The binder covers a patch of the bacterial enzyme 2-C-methyl-D-erythritol 2,4-cyclodiphosphate synthase, where a helical face rich in small side chains is bordered by loops carrying charged and nonpolar ones. The binder, 81 residues long, meets it with a sheet and a helix.

Target: MTIGLRVGQGFDVHALQEGRPLILGGVTIAHTHGLLGHSDADALLHAITDAILGAAALGDIGRLFPDTDPAFKGSDSRVLLREAYRRVREAGWQVVNVDATIHAQAPKIMPYAAAMVSNIAADLQLDPGCVNVKGKTNEHLGYLGRKEGIAATAVALLARQ

Starting binder: QLLFAEDDFIAVAVIEDDEVYISVFAGDSVSDDEVERRTKEVVRRAKKKYKDMKIHLVIQKQAKKHLDRFRARFAAQIENQ

Backbone model:
């Protein structure tokens, strides 16, 4: 008998640039710098999207939503997350829980975590108690510690429907 | 650190390094004008309670059923304090 559980993980990183909006977990955070990318550069939602796709063996965000596909051009990352989850559900899986970390030397993340959890839980049709978001500095070490970028990691557990 | 709670509008505050971070969660059915009015009241209460602290504000729109789940989570946390 096969256990009907799957685990997936995701990672994403974007460079910080002065004057761009900072969007993480669907929350626009007032800050001097924001994240570079072809999209809204929401590193947290991208990592979560990769985690649920990986757990379902459906590839990654780039495979499902290539830059050349006009169907999702200009879509924010919450739209992409919801579409990815729709495909995960079509494959016979549902999300049990998500645990995620934002690696940022600045700004402080934890004051915004409840808003991020609310967005993620809504998009994944979860009780907020099934979503956790953590902030970690890089202790001033490396490119994350020098505030050159922000990274996110995520783990998702799926259960067969 | 619940500052405001009604069926379709919730505001919570977190204090970090002597600054106030307010997250507002409003139901999809609440008009933009009403969100603005209630948010101004929340900010007024926060300024009175946390005198001279810098206030940060974010606003999220959510379906009512997700607000109910979110409210229940905060209620449970308060009772366990």
């Amino acid at each position: 008998m096969t256990i009907g559980l799957r685990v997936g993980q995701g990672f994403d990183v974007h460079a910080l640039q002065e004057g761009r909006p900072l969007i993480l977990g669907g929350v626009t955070i007032a800050h001097t710098h924001g994240l570079l990318g072809h999209s809204d550069a929401d590193a947290l939602l991208h990592a979560i999207t990769d985690a649920i796709l990986g757990a379902a063996a459906l590839g990654d965000i780039g495979r499902l939503f290539p830059d050349t596909d006009p169907a999702f051009k200009g879509s924010d990352s919450r739209v992409l997350l919801r579409e990815a989850y729709r495909r995960v559900r079509e494959a016979g899986w549902q999300v049990v829980n998500v645990d995620a970390t934002i690696h940022a030397q600045a700004p402080k993340i934890m004051p915004y975590a409840a808003a991020m959890v609310s967005n993620i839980a809504a998009d994944l049709q979860l009780d907020p108690g099934c979503v956790n978001v953590k902030g970690k500095t890089n202790e001033h070490l490396g490119y994350l510690g020098r505030k050159e970028g922000i990274a996110a990691t995520a783990v998702a557990l799926l259960a067969r429907q | 650190q619940l500052l405001f709670a009604e069926d379709d509008f919730i505001a919570v505050a977190v204090i970090e390094d002597d600054e106030v971070y307010i997250s507002v969660f409003a139901g999809d059915s609440v008009s933009d004008d009403e969100v603005e009015r209630r948010t101004k009241e929340v900010v007024r209460r926060a300024k009175k309670k946390y005198k001279d602290m810098k206030i940060h504000l974010v606003i999220q729109k959510q379906a009512k059923k997700h607000l109910d789940r979110f409210r229940a989570r905060f209620a449970a946390q308060i009772e366990n304090q």

Every structure and change in binding here is computed, not measured. Each mutant is built on and compared with the incumbent, the best design so far. Replacements are always in the binder, and target residues are identified as such.

## Mutant 1

Q: After Asp17Glu/Tyr21Glu, is the binder predicted to attach better?

A: No, far less well, and no reliable pose emerges. In the incumbent, loop residue Asp17 forms a salt bridge with target Lys108, and Tyr21, on strand 3, rests against target Pro111 and Tyr112. Trading an aromatic ring for a charge beside those rings is probably the costlier replacement.

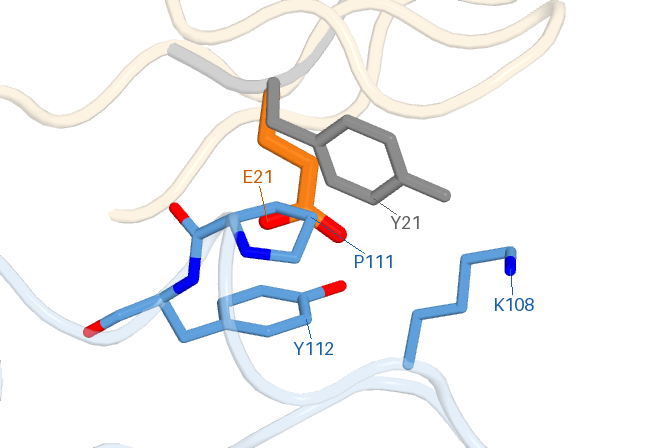
Tyr21Glu, overlaid on the incumbent's pose near target Lys108, Pro111 and Tyr112, with the old side chain gray, the new orange and the target blue. The close-ups each come from a single predicted structure, whose polar contacts are dashed; the discussion ignores those that don't recur across predictions.

## Mutant 2

Q: What consequence does Phe25Lys/Gln60Leu have for predicted binding?

A: It becomes much weaker, with no dependable placement. Phe25, on strand 3, covers target Ala114, Ala115 and Ser118, while Gln60, on strand 4, touches Ala115 and hydrogen-bonds to target Asn119. Lysine brings charge to a largely nonpolar spot and leucine cannot make that bond, so either could be responsible.

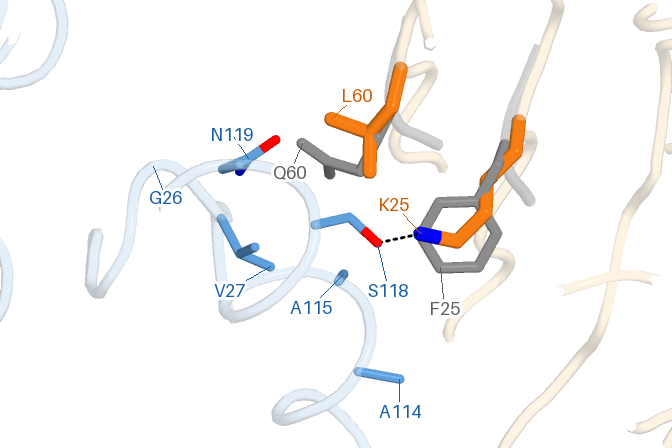
Phe25Lys/Gln60Leu with target Ala114, Ala115, Ser118 and Asn119.

## Mutant 3

Q: Does Ser23Thr/Gln62Asn strengthen the modelled hold?

A: No, it gets far weaker, and the pose is uncertain. Ser23 only grazes target Pro111 and Ala115, whereas Gln62, on strand 4, hydrogen-bonds to target Ser118 and Asn119. A shorter amide may fall short of these partners, or threonine's extra methyl may crowd the sheet.

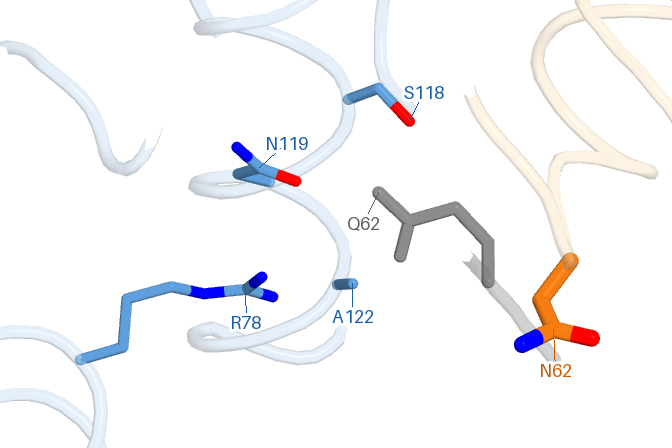
Gln62Asn with target Arg78, Ser118, Asn119 and Ala122.

## Mutant 4

Q: Does Tyr21Phe/Phe74Lys reduce how well the binder is expected to hold on?

A: Yes, severely, leaving no convincing complex. Phenylalanine keeps the ring that lay against target Pro111 and Tyr112, dropping only the hydroxyl. Phe74, in helix 2, has no steady target contact, but a charge there might disturb the binder's own packing.

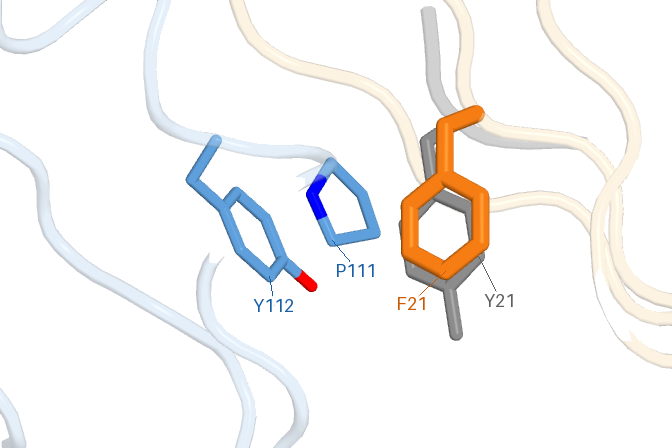
Tyr21Phe, overlaid on the incumbent's pose beside target Pro111 and Tyr112.

## Mutant 5

Q: Does Gln62Glu/Arg69Met compromise predicted binding relative to the incumbent?

A: Yes, greatly, and the binder finds no settled position. Glutamate lacks the amide hydrogens that Gln62 can offer target Ser118 and Asn119, and may be costly to bury. Methionine removes the charge from Arg69, which lies on target Pro128. Their effects cannot be separated.

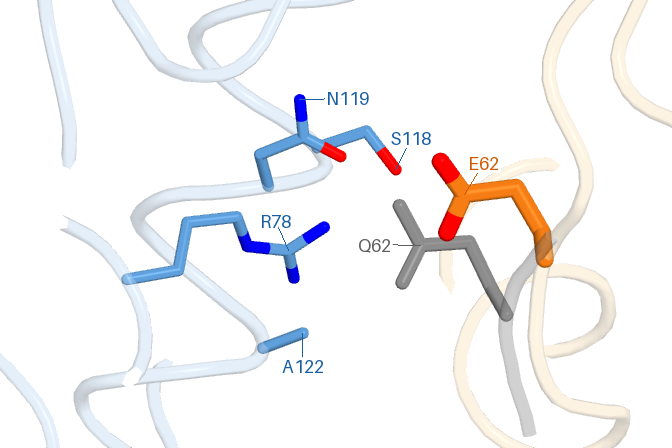
Gln62Glu with target Arg78, Ser118, Asn119 and Ala122.

## Mutant 6

Q: Is Leu67Phe/Ala76Arg tolerated without loss of predicted affinity?

A: Yes, and it even improves. Neither helix 2 position touches the target steadily before or after, so contacts do not explain the gain. Both replacements carry forward in the new incumbent.

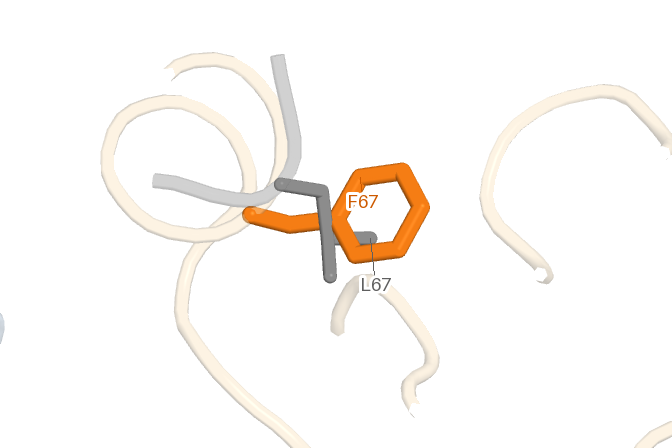
Leu67Phe, with no target residue near enough to draw.

## Mutant 7

Q: With Asp17Ser/Arg73Leu, does the modelled binder attach better?

A: No, it attaches less well. Ser17 hardly reaches target Lys108, giving up the aspartate's salt bridge, while Leu73 rests on target Pro128 as arginine did. The missing charge pair is the likelier cause.

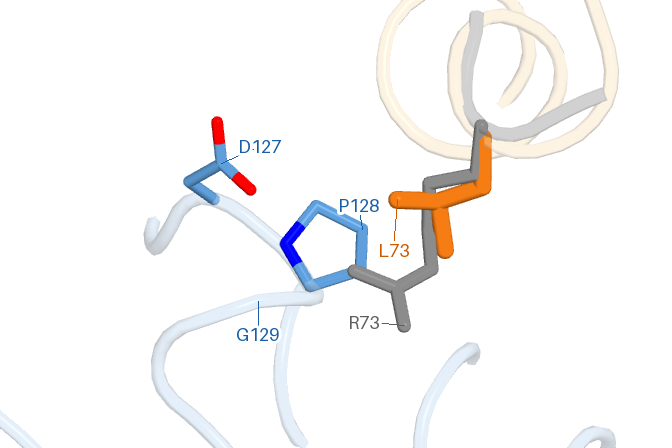
Arg73Leu with target Asp127, Pro128 and Gly129.

## Mutant 8

Q: What does Glu16Leu/His66Arg do to computed binding?

A: Binding becomes far weaker, without a trustworthy pose. Glu16, on strand 2, lies against target Lys108 and Pro111, and leucine removes an acid from beside that lysine. In helix 2, His66 sits on target Ala122, where a long arginine might be crowded or repelled by nearby target Arg78.

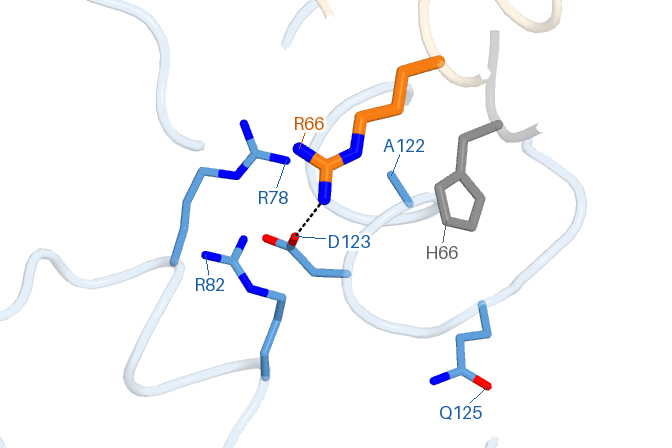
His66Arg with target Arg78, Arg82, Ala122, Asp123 and Gln125.

## Mutant 9

Q: Is Arg69Glu/Phe70Leu predicted to strengthen the hold?

A: No, it weakens sharply, and no clear pose remains. Arg69 skims the target loop from Gln125 to Pro128, so glutamate could put a like charge near target Asp127. Leucine also reshapes the contact Phe70 makes with target Ala114, Ser118 and Pro128, and may share the blame.

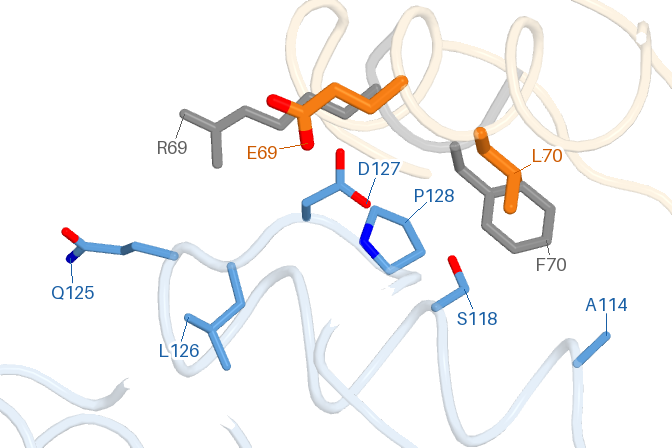
Arg69Glu/Phe70Leu with target Ala114, Ser118 and the Gln125 to Pro128 loop.

## Mutant 10

Q: Does Ile15Val/Gln62Phe loosen the computed grip?

A: Yes, drastically, and the binder cannot be placed reliably. Gln62 now hydrogen-bonds to target Arg78, Ser118 and Asn119, which a phenyl ring cannot do. Yet Ile15, on strand 2 and without steady target contact, may help support the fold, so the ring alone cannot be blamed.

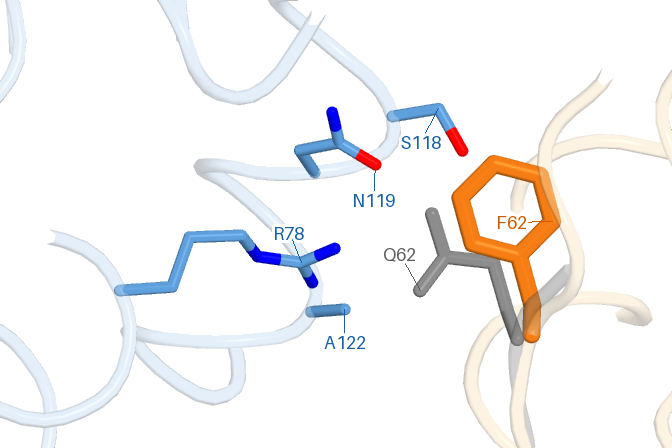
Gln62Phe, overlaid on the incumbent's pose near target Arg78, Ser118, Asn119 and Ala122.

## Mutant 11

Q: Is Gln1Arg/Arg73Tyr expected to compromise binding?

A: No, it is an improvement. Tyr73 keeps the contact with target Pro128 and extends it to Gly129, plausibly because a flat ring suits this exposed turn. Binder Arg76 also gains a salt bridge with target Asp127, while position 1 still makes no steady contact. Both replacements join the incumbent.

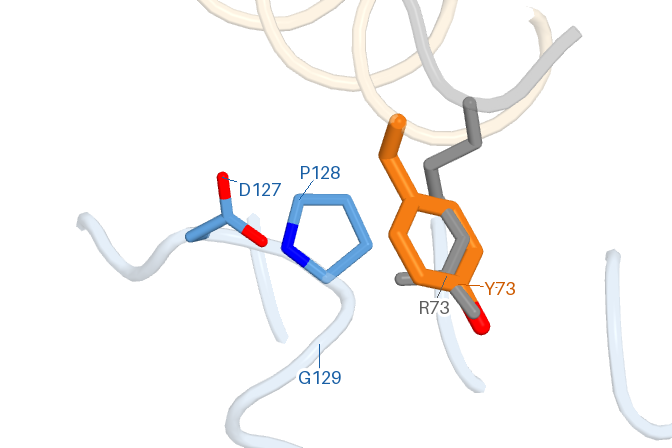
Arg73Tyr with target Asp127, Pro128 and Gly129.

## Mutant 12

Q: Is Phe25Met/His66Phe tolerated with predicted affinity intact?

A: No, much is lost, along with any dependable pose. Flexible methionine may cover target Ala114, Ala115 and Ser118 less well than the flat Phe25, and phenylalanine at 66 may be too bulky against target Ala122.

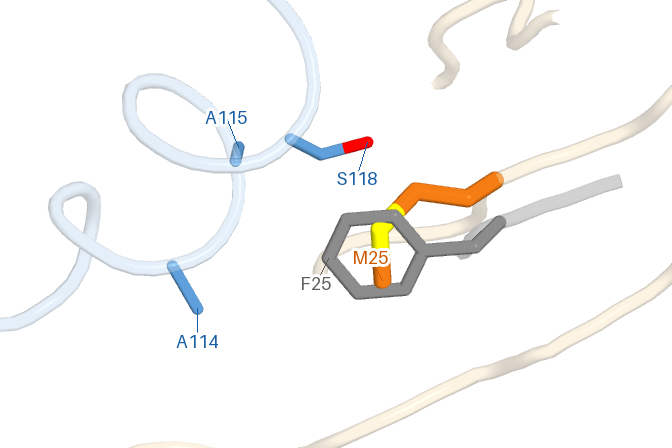
Phe25Met, overlaid on the incumbent's pose beside target Ala114, Ala115 and Ser118.

## Mutant 13

Q: After Phe70Ala/Arg76Tyr, is the binder expected to attach better?

A: No, far less well, with its placement uncertain. Alanine removes most of the side chain resting on target Ser118 and Pro128, and tyrosine cannot keep the salt bridge from Arg76 to target Asp127. Helix 2 probably loses two supports at once.

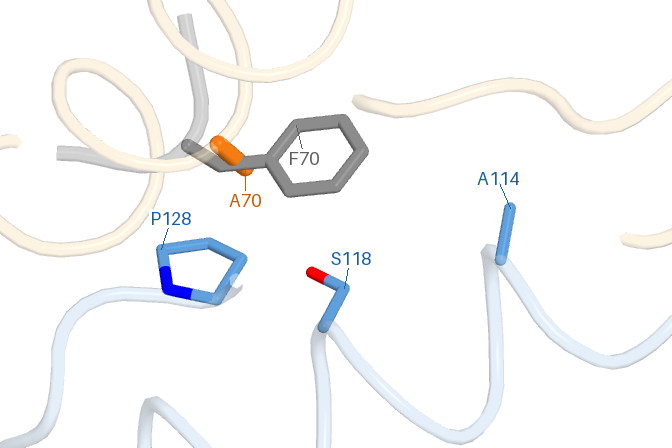
Phe70Ala with target Ala114, Ser118 and Pro128.

## Mutant 14

Q: What consequence does Glu16Asp/Phe25Trp have for modelled binding?

A: It becomes much weaker. Asp16 retains the contacts with target Lys108 and Pro111 and adds a salt bridge to the lysine. Trp25 touches target Ala114 and hydrogen-bonds to Ser118 but leaves Ala115, and binder Val14 loses contact with Pro111. The larger ring may keep the sheet from lying close, outweighing the new polar bonds.

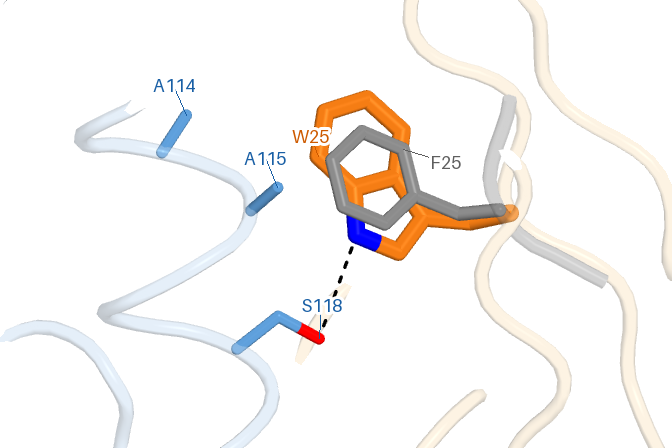
Phe25Trp with target Ala114, Ala115 and Ser118.

## Mutant 15

Q: Does His66Ala/Phe70Ile strengthen the predicted hold?

A: Yes, it does. Ala66 still meets target Ala122, and Ile70 keeps Ser118 while letting go of Pro128. Binder Arg69 trades a hydrogen bond to the backbone of target Gln125 for packing against that residue, and binder Asp17 now packs against target Lys108. Two smaller side chains may let helix 2 settle more comfortably, and the pair passes into the incumbent.

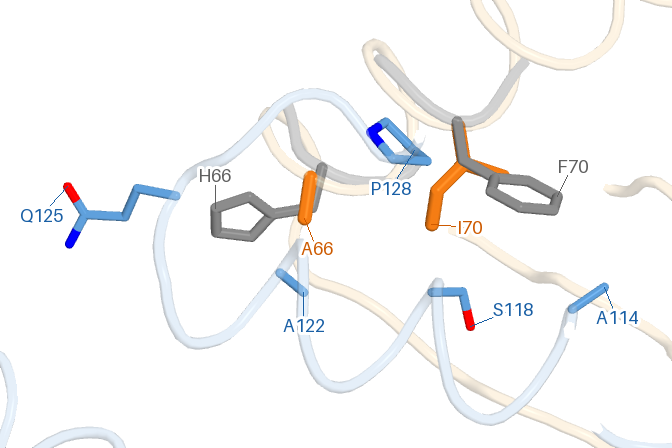
His66Ala/Phe70Ile with target Ala114, Ser118, Ala122, Gln125 and Pro128.

## Mutant 16

Q: Does Val58Ile/Asp68Ala reduce the expected hold?

A: Yes, it is reduced. Val58, on strand 4, touches target Val27 and Tyr112, but isoleucine keeps only Tyr112, suggesting a poorer fit despite its greater size. Binder Glu16 gains a salt bridge to target Lys108 as binder Asp17 stops packing there. Position 68 makes no steady contact either way, though an indirect effect is possible.

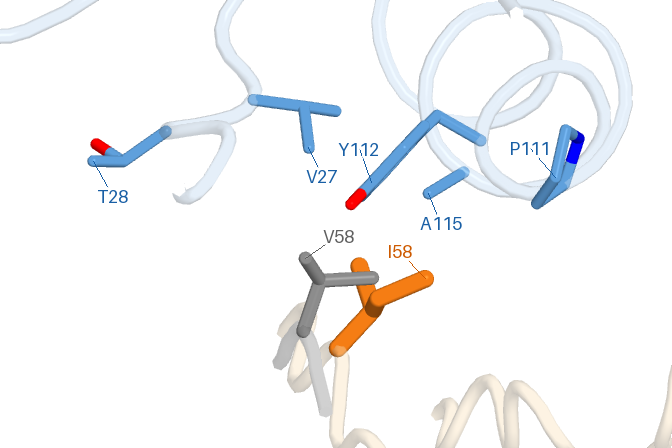
Val58Ile with target Val27, Thr28, Pro111, Tyr112 and Ala115.

## Mutant 17

Q: Does Glu41Arg/Gln62Phe compromise computed binding?

A: No, it roughly matches the incumbent, which is retained. Phe62 exchanges glutamine's hydrogen bonds for packing on target Ser118, Asn119 and Ala122, perhaps an even trade. Binder Asp17 and Gln60 lose their packing on target Lys108 and Ala115, respectively. Position 41, in helix 1, stays off the interface.

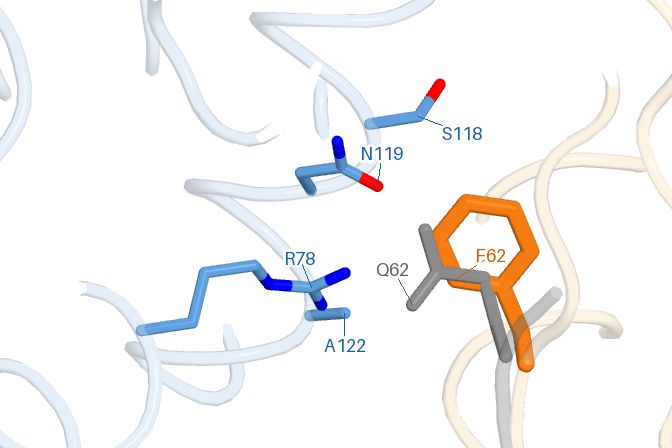
Gln62Phe with target Arg78, Ser118, Asn119 and Ala122.

## Mutant 18

Q: Is Ala13Glu/Gln62Phe tolerated without loss of modelled affinity?

A: No, the loss is large and no credible pose survives. Gln62's hydrogen bonds are again forfeited, but the same incumbent accepted Phe62 alongside Arg41. Suspicion therefore falls on Glu13, which replaces a strand 2 alanine lacking steady target contact and may upset the fold.

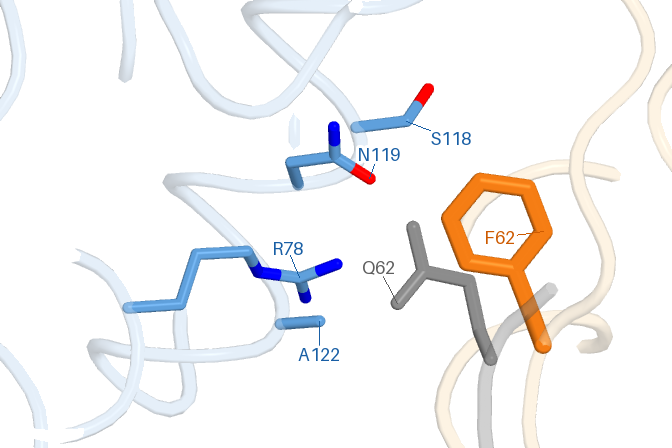
Gln62Phe near target Arg78, Ser118, Asn119 and Ala122.

## What the target asks of a binder

The best design is mutant 15, carrying Gln1Arg/His66Ala/Leu67Phe/Phe70Ile/Arg73Tyr/Ala76Arg. It is predicted to bind far better than the starting binder, with a confidently modelled interface.

Final binder: RLLFAEDDFIAVAVIEDDEVYISVFAGDSVSDDEVERRTKEVVRRAKKKYKDMKIHLVIQKQAKKAFDRIRAYFARQIENQ

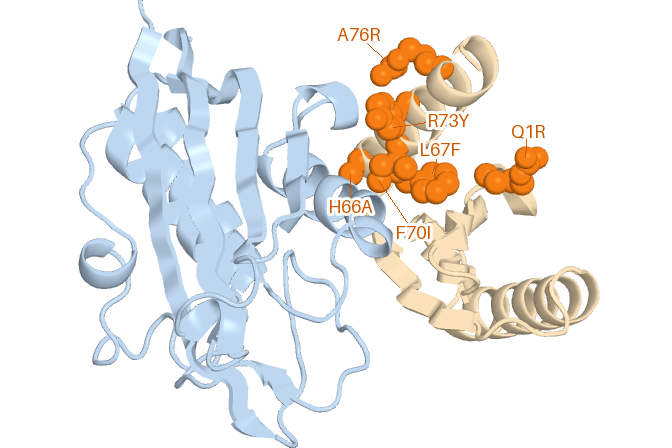
The final complex, with the target pale blue, the binder pale orange and side chains that differ from the start as orange spheres.

Since every mutant pairs two replacements, preferences at single positions are inferences. On the binder's sheet, the predictions favor keeping Tyr21 against target Pro111 and Tyr112, Phe25 over Ala114, Ala115 and Ser118, and compact Val58 against Val27 and Tyr112. They favor acids at binder positions 16 and 17 beside target Lys108, and glutamines at 60 and 62 for hydrogen bonds around target Asn119, although phenylalanine can serve at 62 in one setting.

Along helix 2, they favor small Ala66 opposite target Ala122, branched Ile70 on Ser118, Arg69 by Gln125, aromatic Tyr73 over Pro128 and Gly129, and positive Arg76 paired with Asp127.

They argue against charges at binder positions 21 and 25, added bulk at 25, 58 and 66, and an acid at 69. Positions without steady target contact, such as 13, 15 and 74, also call for caution, since mutants altering them fare far worse in the predictions.